# Editing an antibody against an addiction module antidote protein

The target is an addiction module antidote protein from Gammaproteobacteria, possibly one domain of it. The site combines its N-terminal loop with a helical surface around F23, E26, V35 and L38.

Target sequence: MALKLEPFNPVEMLETDDEIAHFLAEAYLDDDPAVFVLALGDVVKKKGVAQLARQTGLSRESLYKTFNGRVQPRWDTVHRLLKSLGVKLTVAA

Starting antibody Fv: VH: QVQLVESGGGVVQPGRSLRLSCAASGFTFSWYNMHWVRQAPGKGLEWVAVITHDESKKSYIESVKGRFTISRDNSKNTLYLQMNSLRVEDTAVYYCALYGSGVFRGRNNWGQGTLVTVSS VL: DVVMTQSPLSLAVTLGQPASISCRSTQSLVDSNGDIYLNWFQQRPGQSPRRLIYKASNRNSGVPDRFSGSESGTDFTLKISRVEAEDVGLYYCMQSYETPYTFGQGTKVEIK

In silico complex, binder last:
Amino acid sequence: MALKLEPFNPVEMLETDDEIAHFLAEAYLDDDPAVFVLALGDVVKKKGVAQLARQTGLSRESLYKTFNGRVQPRWDTVHRLLKSLGVKLTVAA
Amino acid sequence: QVQLVESGGGVVQPGRSLRLSCAASGFTFSWYNMHWVRQAPGKGLEWVAVITHDESKKSYIESVKGRFTISRDNSKNTLYLQMNSLRVEDTAVYYCALYGSGVFRGRNNWGQGTLVTVSS
Amino acid sequence: DVVMTQSPLSLAVTLGQPASISCRSTQSLVDSNGDIYLNWFQQRPGQSPRRLIYKASNRNSGVPDRFSGSESGTDFTLKISRVEAEDVGLYYCMQSYETPYTFGQGTKVEIK
């Protein structure tokens, strides 16, 4: 029997904050910077747009626009989201 | 850096068995469906089999059904192909490959291949 | 099974000139969302294959923009706008709409 294997979205498997951080880290290493932006958007949708809007002070509309792939997000938006998600950034030499 | 390394190929007589392995590193193996693709010497590419990221679904080309079994061990980051009742027409270089999905849909990686030769 | 038919099977191109490879599917590769499950692969001499194009027209990461894919119904085209020496090799289309996934016969590209 023929199988259609699309689509599968890895974000659906993420259960813990450590798994979310790992997902974002792997997305960051992609040569295409849009991959990280889309991955962050998927995590925001999974956690709840309304909750993260409240935690960060960003509007729901701003969150949806930021991660639809048409604009580059502002760094302050990205930084607020990462902090509210518990993602710790470090710089390696 | 994503790496896929096949092993287990060799020269065997028809009717015998081989087990191929594909060791994965540099990415989260359990997020990807994994595939075997083969190429007979001087011939084109032929897709052989797939196993889903969670092992829930497998599919094969008709010529290998009942003889080949695809499997994976996500704790060891390893893909397998158990090849039983080998035939001369199974002679090929066997590649393991991944095709990304979700935000990683632009990702595609192949190993270097391992040669399986089936001859009397 | 979905059959993929490539033409030409061999192509000699002058360096710096365009090249075009066609692929035809025996059925639609379009899902209900409008996504088109046609892929193009390159295999340089002595190397493993690599994907150039997915979903008919999207370039894989690291693929030069001289490669482009397009489609019309069940007819698909890979174009190389200016062939370079490193473009020598075999090119395959592959459908990933349904299992078993199937490749075209391959097109050998060489510099004349």
């Amino acid at each position: 029997m023929a199988l259609k294997l699309e689509p599968f979205n890895p974000v659906e498997m993420l259960e813990t904050d450590d798994e979310i951080a790992h997902f974002l880290a792997e997305a960051y290493l992609d040569d295409d910077p849009a991959v990280f932006v889309l991955a962050l958007g998927d995590v925001v949708k999974k956690k709840g747009v309304a909750q993260l809007a409240r935690q960060t002070g960003l509007s729901r509309e701003s969150l949806y626009k930021t991660f639809n792939g048409r604009v580059q997000p502002r760094w302050d938006t990205v930084h607020r989201l990462l902090k509210s998600l518990g993602v710790k950034l470090t710089v390696a030499a | 850096q994503v790496q896929l390394v096949e092993s287990g190929g060799g020269v065997v007589q028809p009717g015998r068995s081989l087990r191929l392995s594909c060791a994965a590193s540099g990415f989260t193996f359990s997020w990807y469906n994994m595939h075997w693709v083969r190429q007979a010497p001087g011939k084109g590419l032929e897709w052989v089999a797939v196993i889903t990221h969670d092992e829930s679904k497998k599919s094969y080309i008709e010529s290998v059904k009942g003889r080949f079994t695809i499997s994976r061990d996500n704790s060891k980051n390893t893909l397998y192909l158990q090849m039983n009742s080998l035939r001369v027409e199974d002679t090929a270089v066997y590649y393991c490959a991944l095709y990304g999905s979700g935000v990683f849909r632009g990702r595609n990686n192949w190993g270097q291949g391992t040669l399986v030769t089936v001859s009397s | 099974d979905v059959v993929m038919t490539q033409s030409p099977l061999s192509l000699a191109v002058t360096l710096g000139q365009p090249a075009s490879i066609s692929c035809r599917s025996t059925q639609s590769l379009v899902d209900s969302n409008g996504d088109i499950y046609l892929n193009w692969f390159q295999q340089r001499p002595g190397q493993s294959p690599r994907r150039l194009i997915y979903k008919a027209s999207n370039r894989n990461s690291g693929v030069p923009d001289r490669f482009s894919g397009s489609e019309s119904g069940t007819d698909f085209t890979l174009k190389i706008s200016r062939v370079e020496a490193e473009d020598v090799g075999l090119y395959y289309c592959m459908q990933s709409y349904e299992t078993p996934y199937t490749f075209g016969q391959g097109t050998k590209v060489e510099i004349k």

Numbering is sequential along each chain, and binder residues are marked VH or VL. Nothing was made or tested in the laboratory: all structures and outcomes are computed. The starting design was the first lead, and each variant was built on and compared with the current lead.

## 1. VH F27S/W31F/Y32R

In CDR-H1, VH W31 packed against target P10, M13, H22, F23 and E26, while VH F27 and Y32 grazed E26. The variant ranked far lower. VH F31 kept only P10 and F23, VH R32 found no steady partner, and the VH R107 salt bridge to target E26 vanished. Removing aromatic bulk may have unsettled the loop.

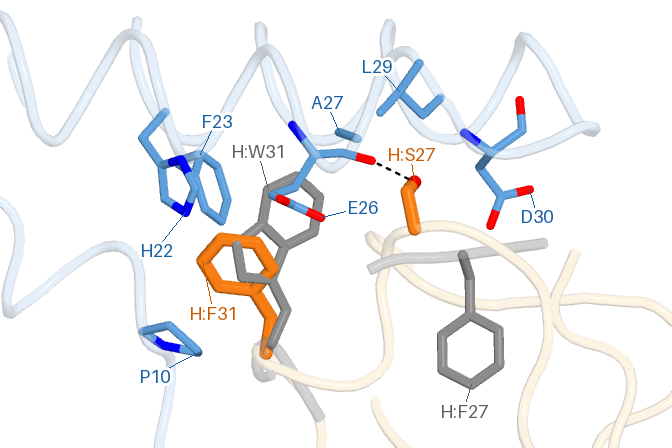
VH W31F and F27S near target P10, F23 and E26, with old side chains gray, new ones orange and target residues blue. Each close-up shows one of several predicted models, with close polar atoms joined by dashes; a bond that most other predictions lack is treated as absent in the text.

## 2. VH K58M, VL Y97L

VH K58 brushed target L3, and VL Y97 packed and hydrogen-bonded with target K4. Predicted binding was about the same. VH M58 stayed peripheral and VL L97 lost the hydrogen bond, suggesting that bond was dispensable.

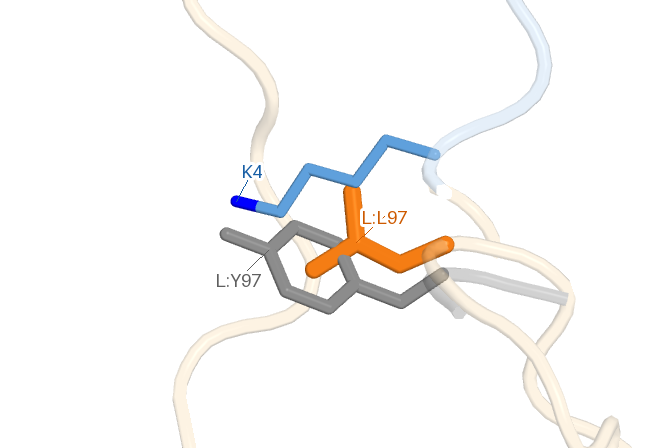
VL Y97L beside target K4.

## 3. VH S59R/S101G/F104Y

VH S59 lay against target L3. In CDR-H3, VH S101 hydrogen-bonded to the target F8 backbone, and VH F104 covered target F23, E26, A27 and V35. This was a poorer predicted binder. VH R59 reached target M1, but VH G101 lost F8 and VH Y104 lost E26, which perhaps outweighed the gain.

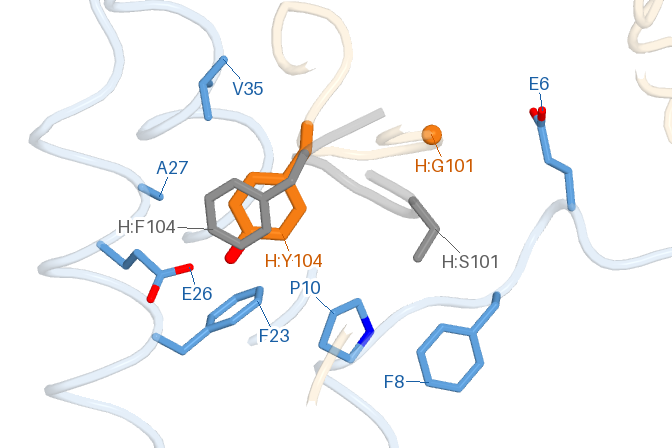
VH F104Y and S101G with target F8, F23, A27 and V35.

## 4. VH S30F/R107H, VL Y97L

VH S30 skimmed target M13, VH R107 formed a salt bridge with target E26, and VL Y97 held target K4. The edits were predicted to diminish binding. VH F30 packed on M13, while VH H107 traded the salt bridge for a hydrogen bond to target D30. Since VL Y97L had been tolerated earlier, the lost charge pair was a likely cause.

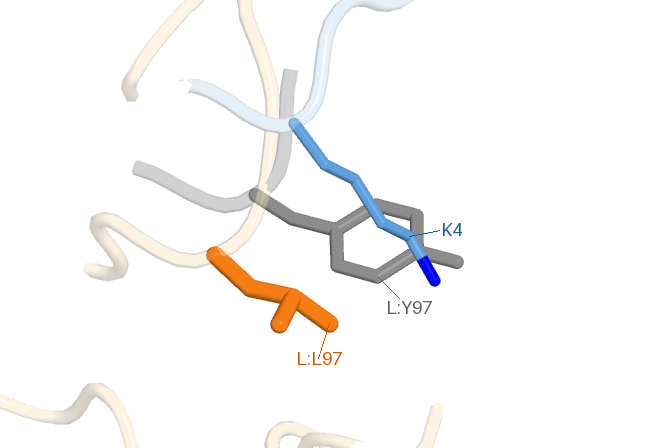
VL Y97L next to target K4.

## 5. VH K58V/F104Y, VL Y101V

VH K58 and VL Y101 lightly touched target L3 and L5, respectively, and VH F104 sat on the helices. The variant ranked lower. VH Y104 moved to target L38 and A39, hydrogen-bonding to D42, and VH V103 lost L38. The added hydroxyl may have suited this largely nonpolar patch poorly.

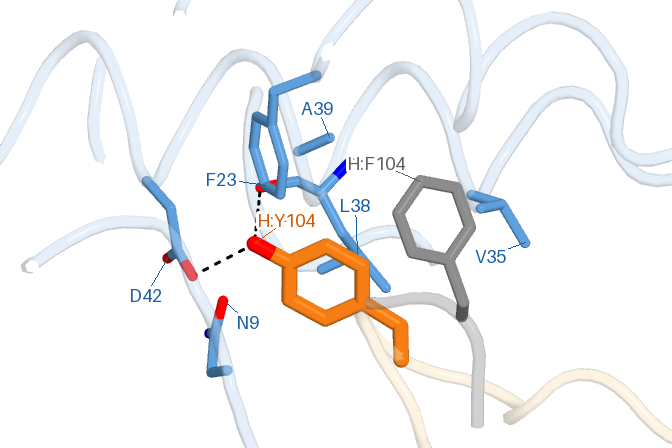
VH F104Y with target F23, L38, A39 and D42, the old binder overlaid on the new pose.

## 6. VH S30G/W31F/F104P

VH S30 bordered target M13, while VH W31 and F104 shared target F23 and E26. Together the edits gave a poorer predicted binder. VH F31 shifted to target P10, M13 and L14, VH P104 made no steady contact, and VH V103 lost target F23 and L38. Uncovering the hydrophobic helical face probably hurt.

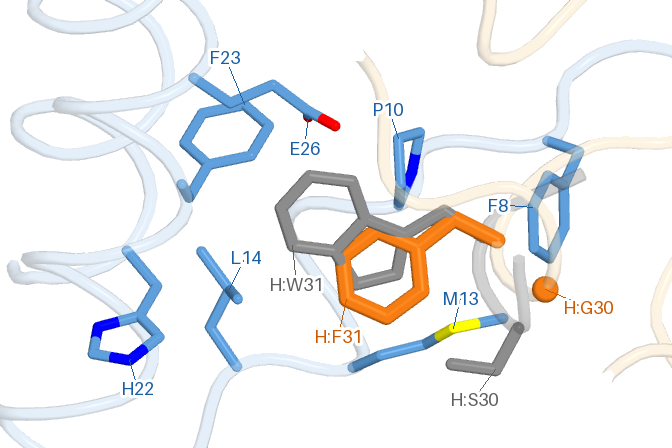
VH W31F and S30G near target P10, M13, L14 and F23.

## 7. VH V103N/F104W, VL T99M

VH V103 packed on target F23, L38 and A39, with VH F104 alongside, and VL T99 hydrogen-bonded to the target L3 backbone. The variant ranked far lower. VH N103 lost steady contact, VH W104 touched only F23 and A39, and VL M99 kept the backbone pairing but lost threonine's side-chain bond. A polar amide on a hydrophobic patch was a plausible culprit, though not an isolated one.

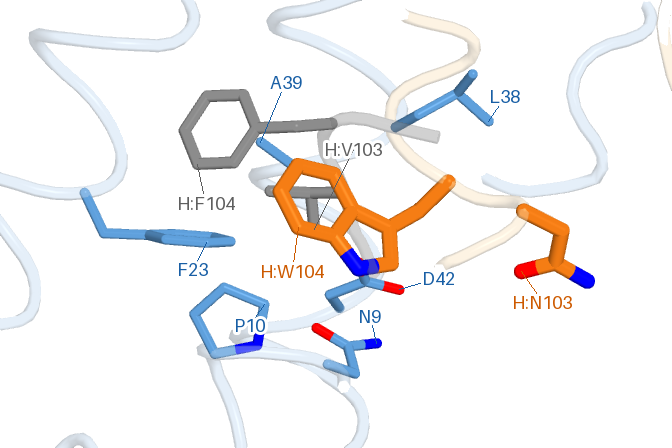
VH F104W and V103N with target F23, L38 and A39, the old binder overlaid on the new pose.

## 8. VH S59V/S101M/R107H

VH S59, S101 and R107 contacted target L3, F8 and E26, respectively. Changing them was predicted to diminish binding. The pose shifted: VH V59 kept L3, but VH M101 moved to target N9, VH H107 turned to target D30, and VH G102 lost its backbone bond to F8. Histidine, shorter and mostly neutral, again seemed a poor substitute for arginine.

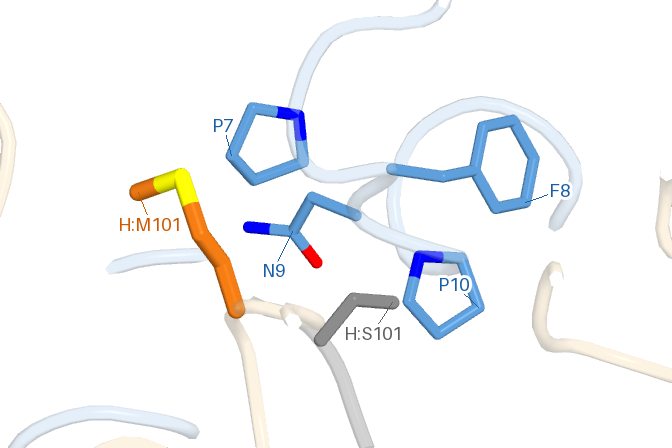
VH S101M beside target P7, F8, N9 and P10.

## 9. VH K58D, VL Y37R

VH K58 grazed target L3, and VL Y37 rested on target E6. The ranking hardly moved. VL R37 added a salt bridge to E6, and VH D58 remained marginal. An exposed charge pair can gain little over contact with water, which may explain the result.

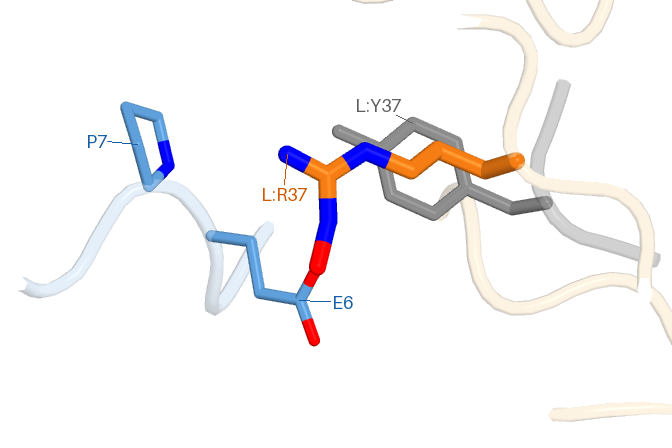
VL Y37R with target E6 and P7.

## 10. VH F27K/Y32R, VL Y101S

VH F27 and Y32 made slight contact with target E26, as VL Y101 did with target L5. This was a far poorer predicted binder. Its pose was too uncertain to assign contacts. As in variant 1, both VH rings were gone, hinting that one or both supported CDR-H1's shape.

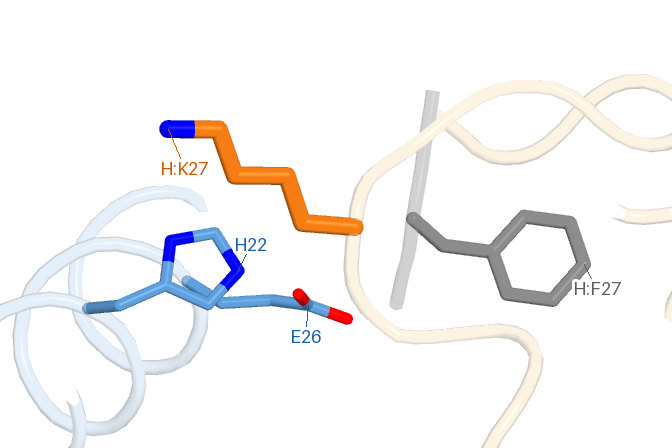
VH F27K near target H22 and E26, the variant overlaid on the earlier design's pose.

## 11. VH W31Y/K58W, VL Y37T

VH W31 spanned the target's loop and helix, VH K58 brushed target L3, and VL Y37 touched target E6. Predicted binding was essentially unchanged. VH Y31 retained target P10, F23 and E26, VL T37 let go of E6, and VH R107 gained a salt bridge to target D30. Tyrosine apparently covered enough of tryptophan's footprint.

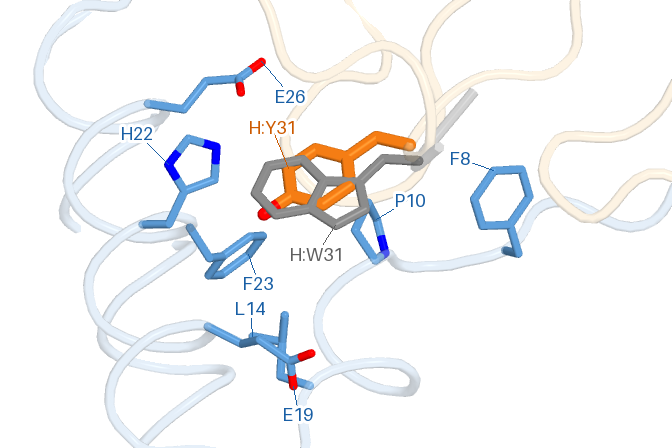
VH W31Y among target P10, H22, F23 and E26.

## 12. VH Y32F/N33H/K57Q

VH Y32 and N33 just reached target E26 and L5, respectively, and VH K57 packed on target L3. The edits were predicted to boost binding, and this became the current lead. VH H33 packed on target L5 and F8, while VH F32 and Q57 kept the old contacts. VH R107 also bridged to target D30, and VL S96 bonded to target E6. The histidine ring may have filled spare room, though no edit was tried alone.

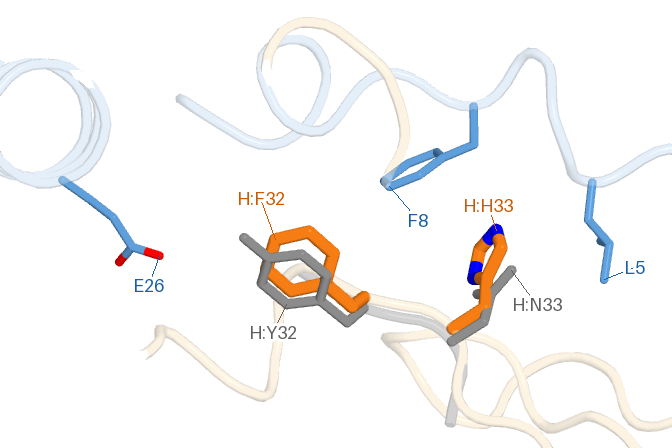
VH N33H and Y32F with target L5, F8 and E26.

## 13. VH V103L/N108T

VH V103 lay against target F23, L38 and A39, whereas VH N108 had no steady contact. The variant ranked higher and became the current lead. VH L103 added target V35, and VH T108 stayed off the target. Nearby, VH H33 exchanged packing on target F8 for a hydrogen bond to the E6 backbone. Leucine's longer reach probably filled the hydrophobic patch better.

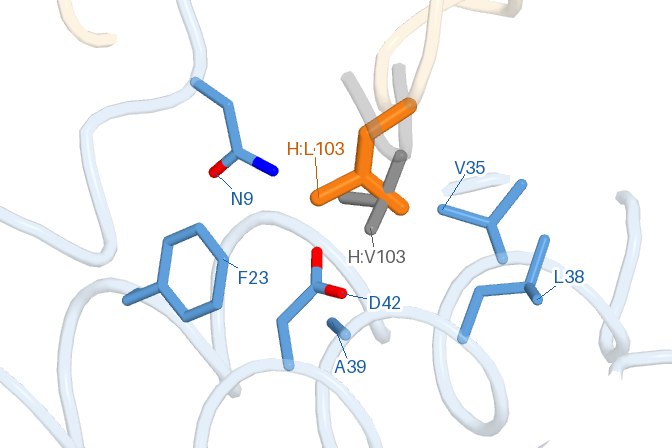
VH V103L against target F23, V35, L38 and A39.

## 14. VH F27Y, VL S61A

VH F27 grazed target E26, and VL S61 packed on target D31. The variant ranked about level with the current lead and was not kept. VH Y27 preserved the ring and its light contact, while VL A61 loosened from D31, apparently a minor partner.

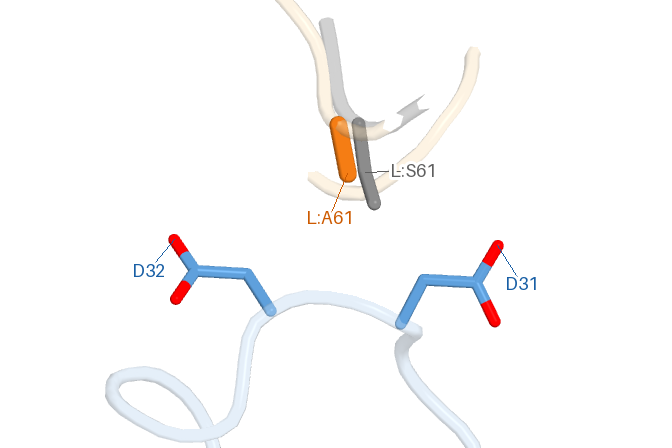
VL S61A beside target D31 and D32.

## 15. VH Y99F/S101L/R105A

VH Y99 had no steady contact, VH S101 now only skimmed target P7, and VH R105 formed a salt bridge with target D32. The result was a better predicted binder and became the current lead. VH L101 packed on target L5 and P7, while VH F99 and A105 made no steady contact. Leucine may have fitted where glycine offered nothing and methionine strayed, outweighing the lost salt bridge.

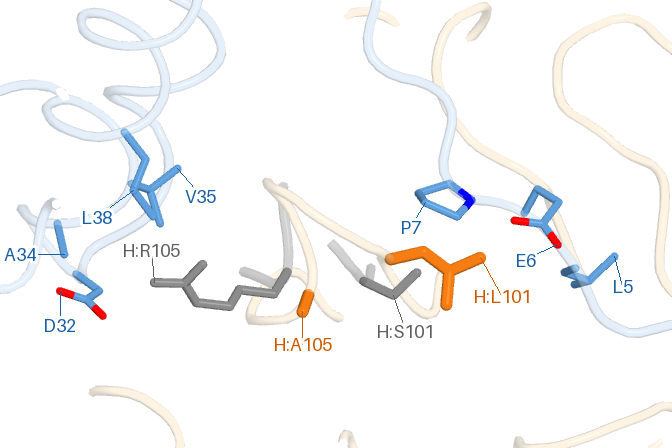
VH S101L and R105A with target L5, P7 and D32.

## The best design

Variant 15 was the best overall, ranking far higher than the start with a confidently predicted interface. It carried VH Y32F/N33H/K57Q/Y99F/S101L/V103L/R105A/N108T and an unchanged VL.

Final sequences: VH: QVQLVESGGGVVQPGRSLRLSCAASGFTFSWFHMHWVRQAPGKGLEWVAVITHDESQKSYIESVKGRFTISRDNSKNTLYLQMNSLRVEDTAVYYCALFGLGLFAGRTNWGQGTLVTVSS VL: DVVMTQSPLSLAVTLGQPASISCRSTQSLVDSNGDIYLNWFQQRPGQSPRRLIYKASNRNSGVPDRFSGSESGTDFTLKISRVEAEDVGLYYCMQSYETPYTFGQGTKVEIK

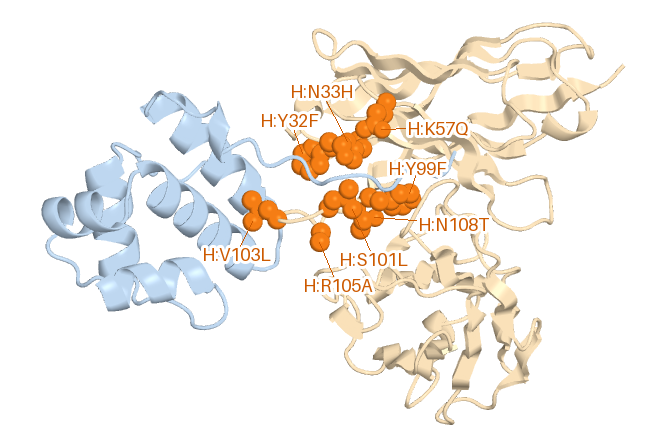
The final complex, with the target pale blue, the binder pale orange and side chains that differ from the start as orange spheres.

## What this target wants

The predictions favor hydrophobic coverage of both parts of the site. On the helices, that means leucine at VH 103 against target F23, V35, L38 and A39, phenylalanine at VH 104, and tryptophan or perhaps tyrosine at VH 31. Along the N-terminal loop, they favor histidine at VH 33 and leucine at VH 101 around target L5, with VL T99 pairing with the target L3 backbone. At the acidic edge, they favor arginine at VH 107 for target E26 and D30, with VH T28 bonding to target H22 and E26.

They disfavor losing the rings at VH 27 and 32, a polar residue at VH 103, histidine at VH 107, and tyrosine, tryptophan or proline at VH 104. VH 58, VL 37 and VL 97 appeared tolerant. Because edits always came in groups, these preferences for individual positions remain inferences.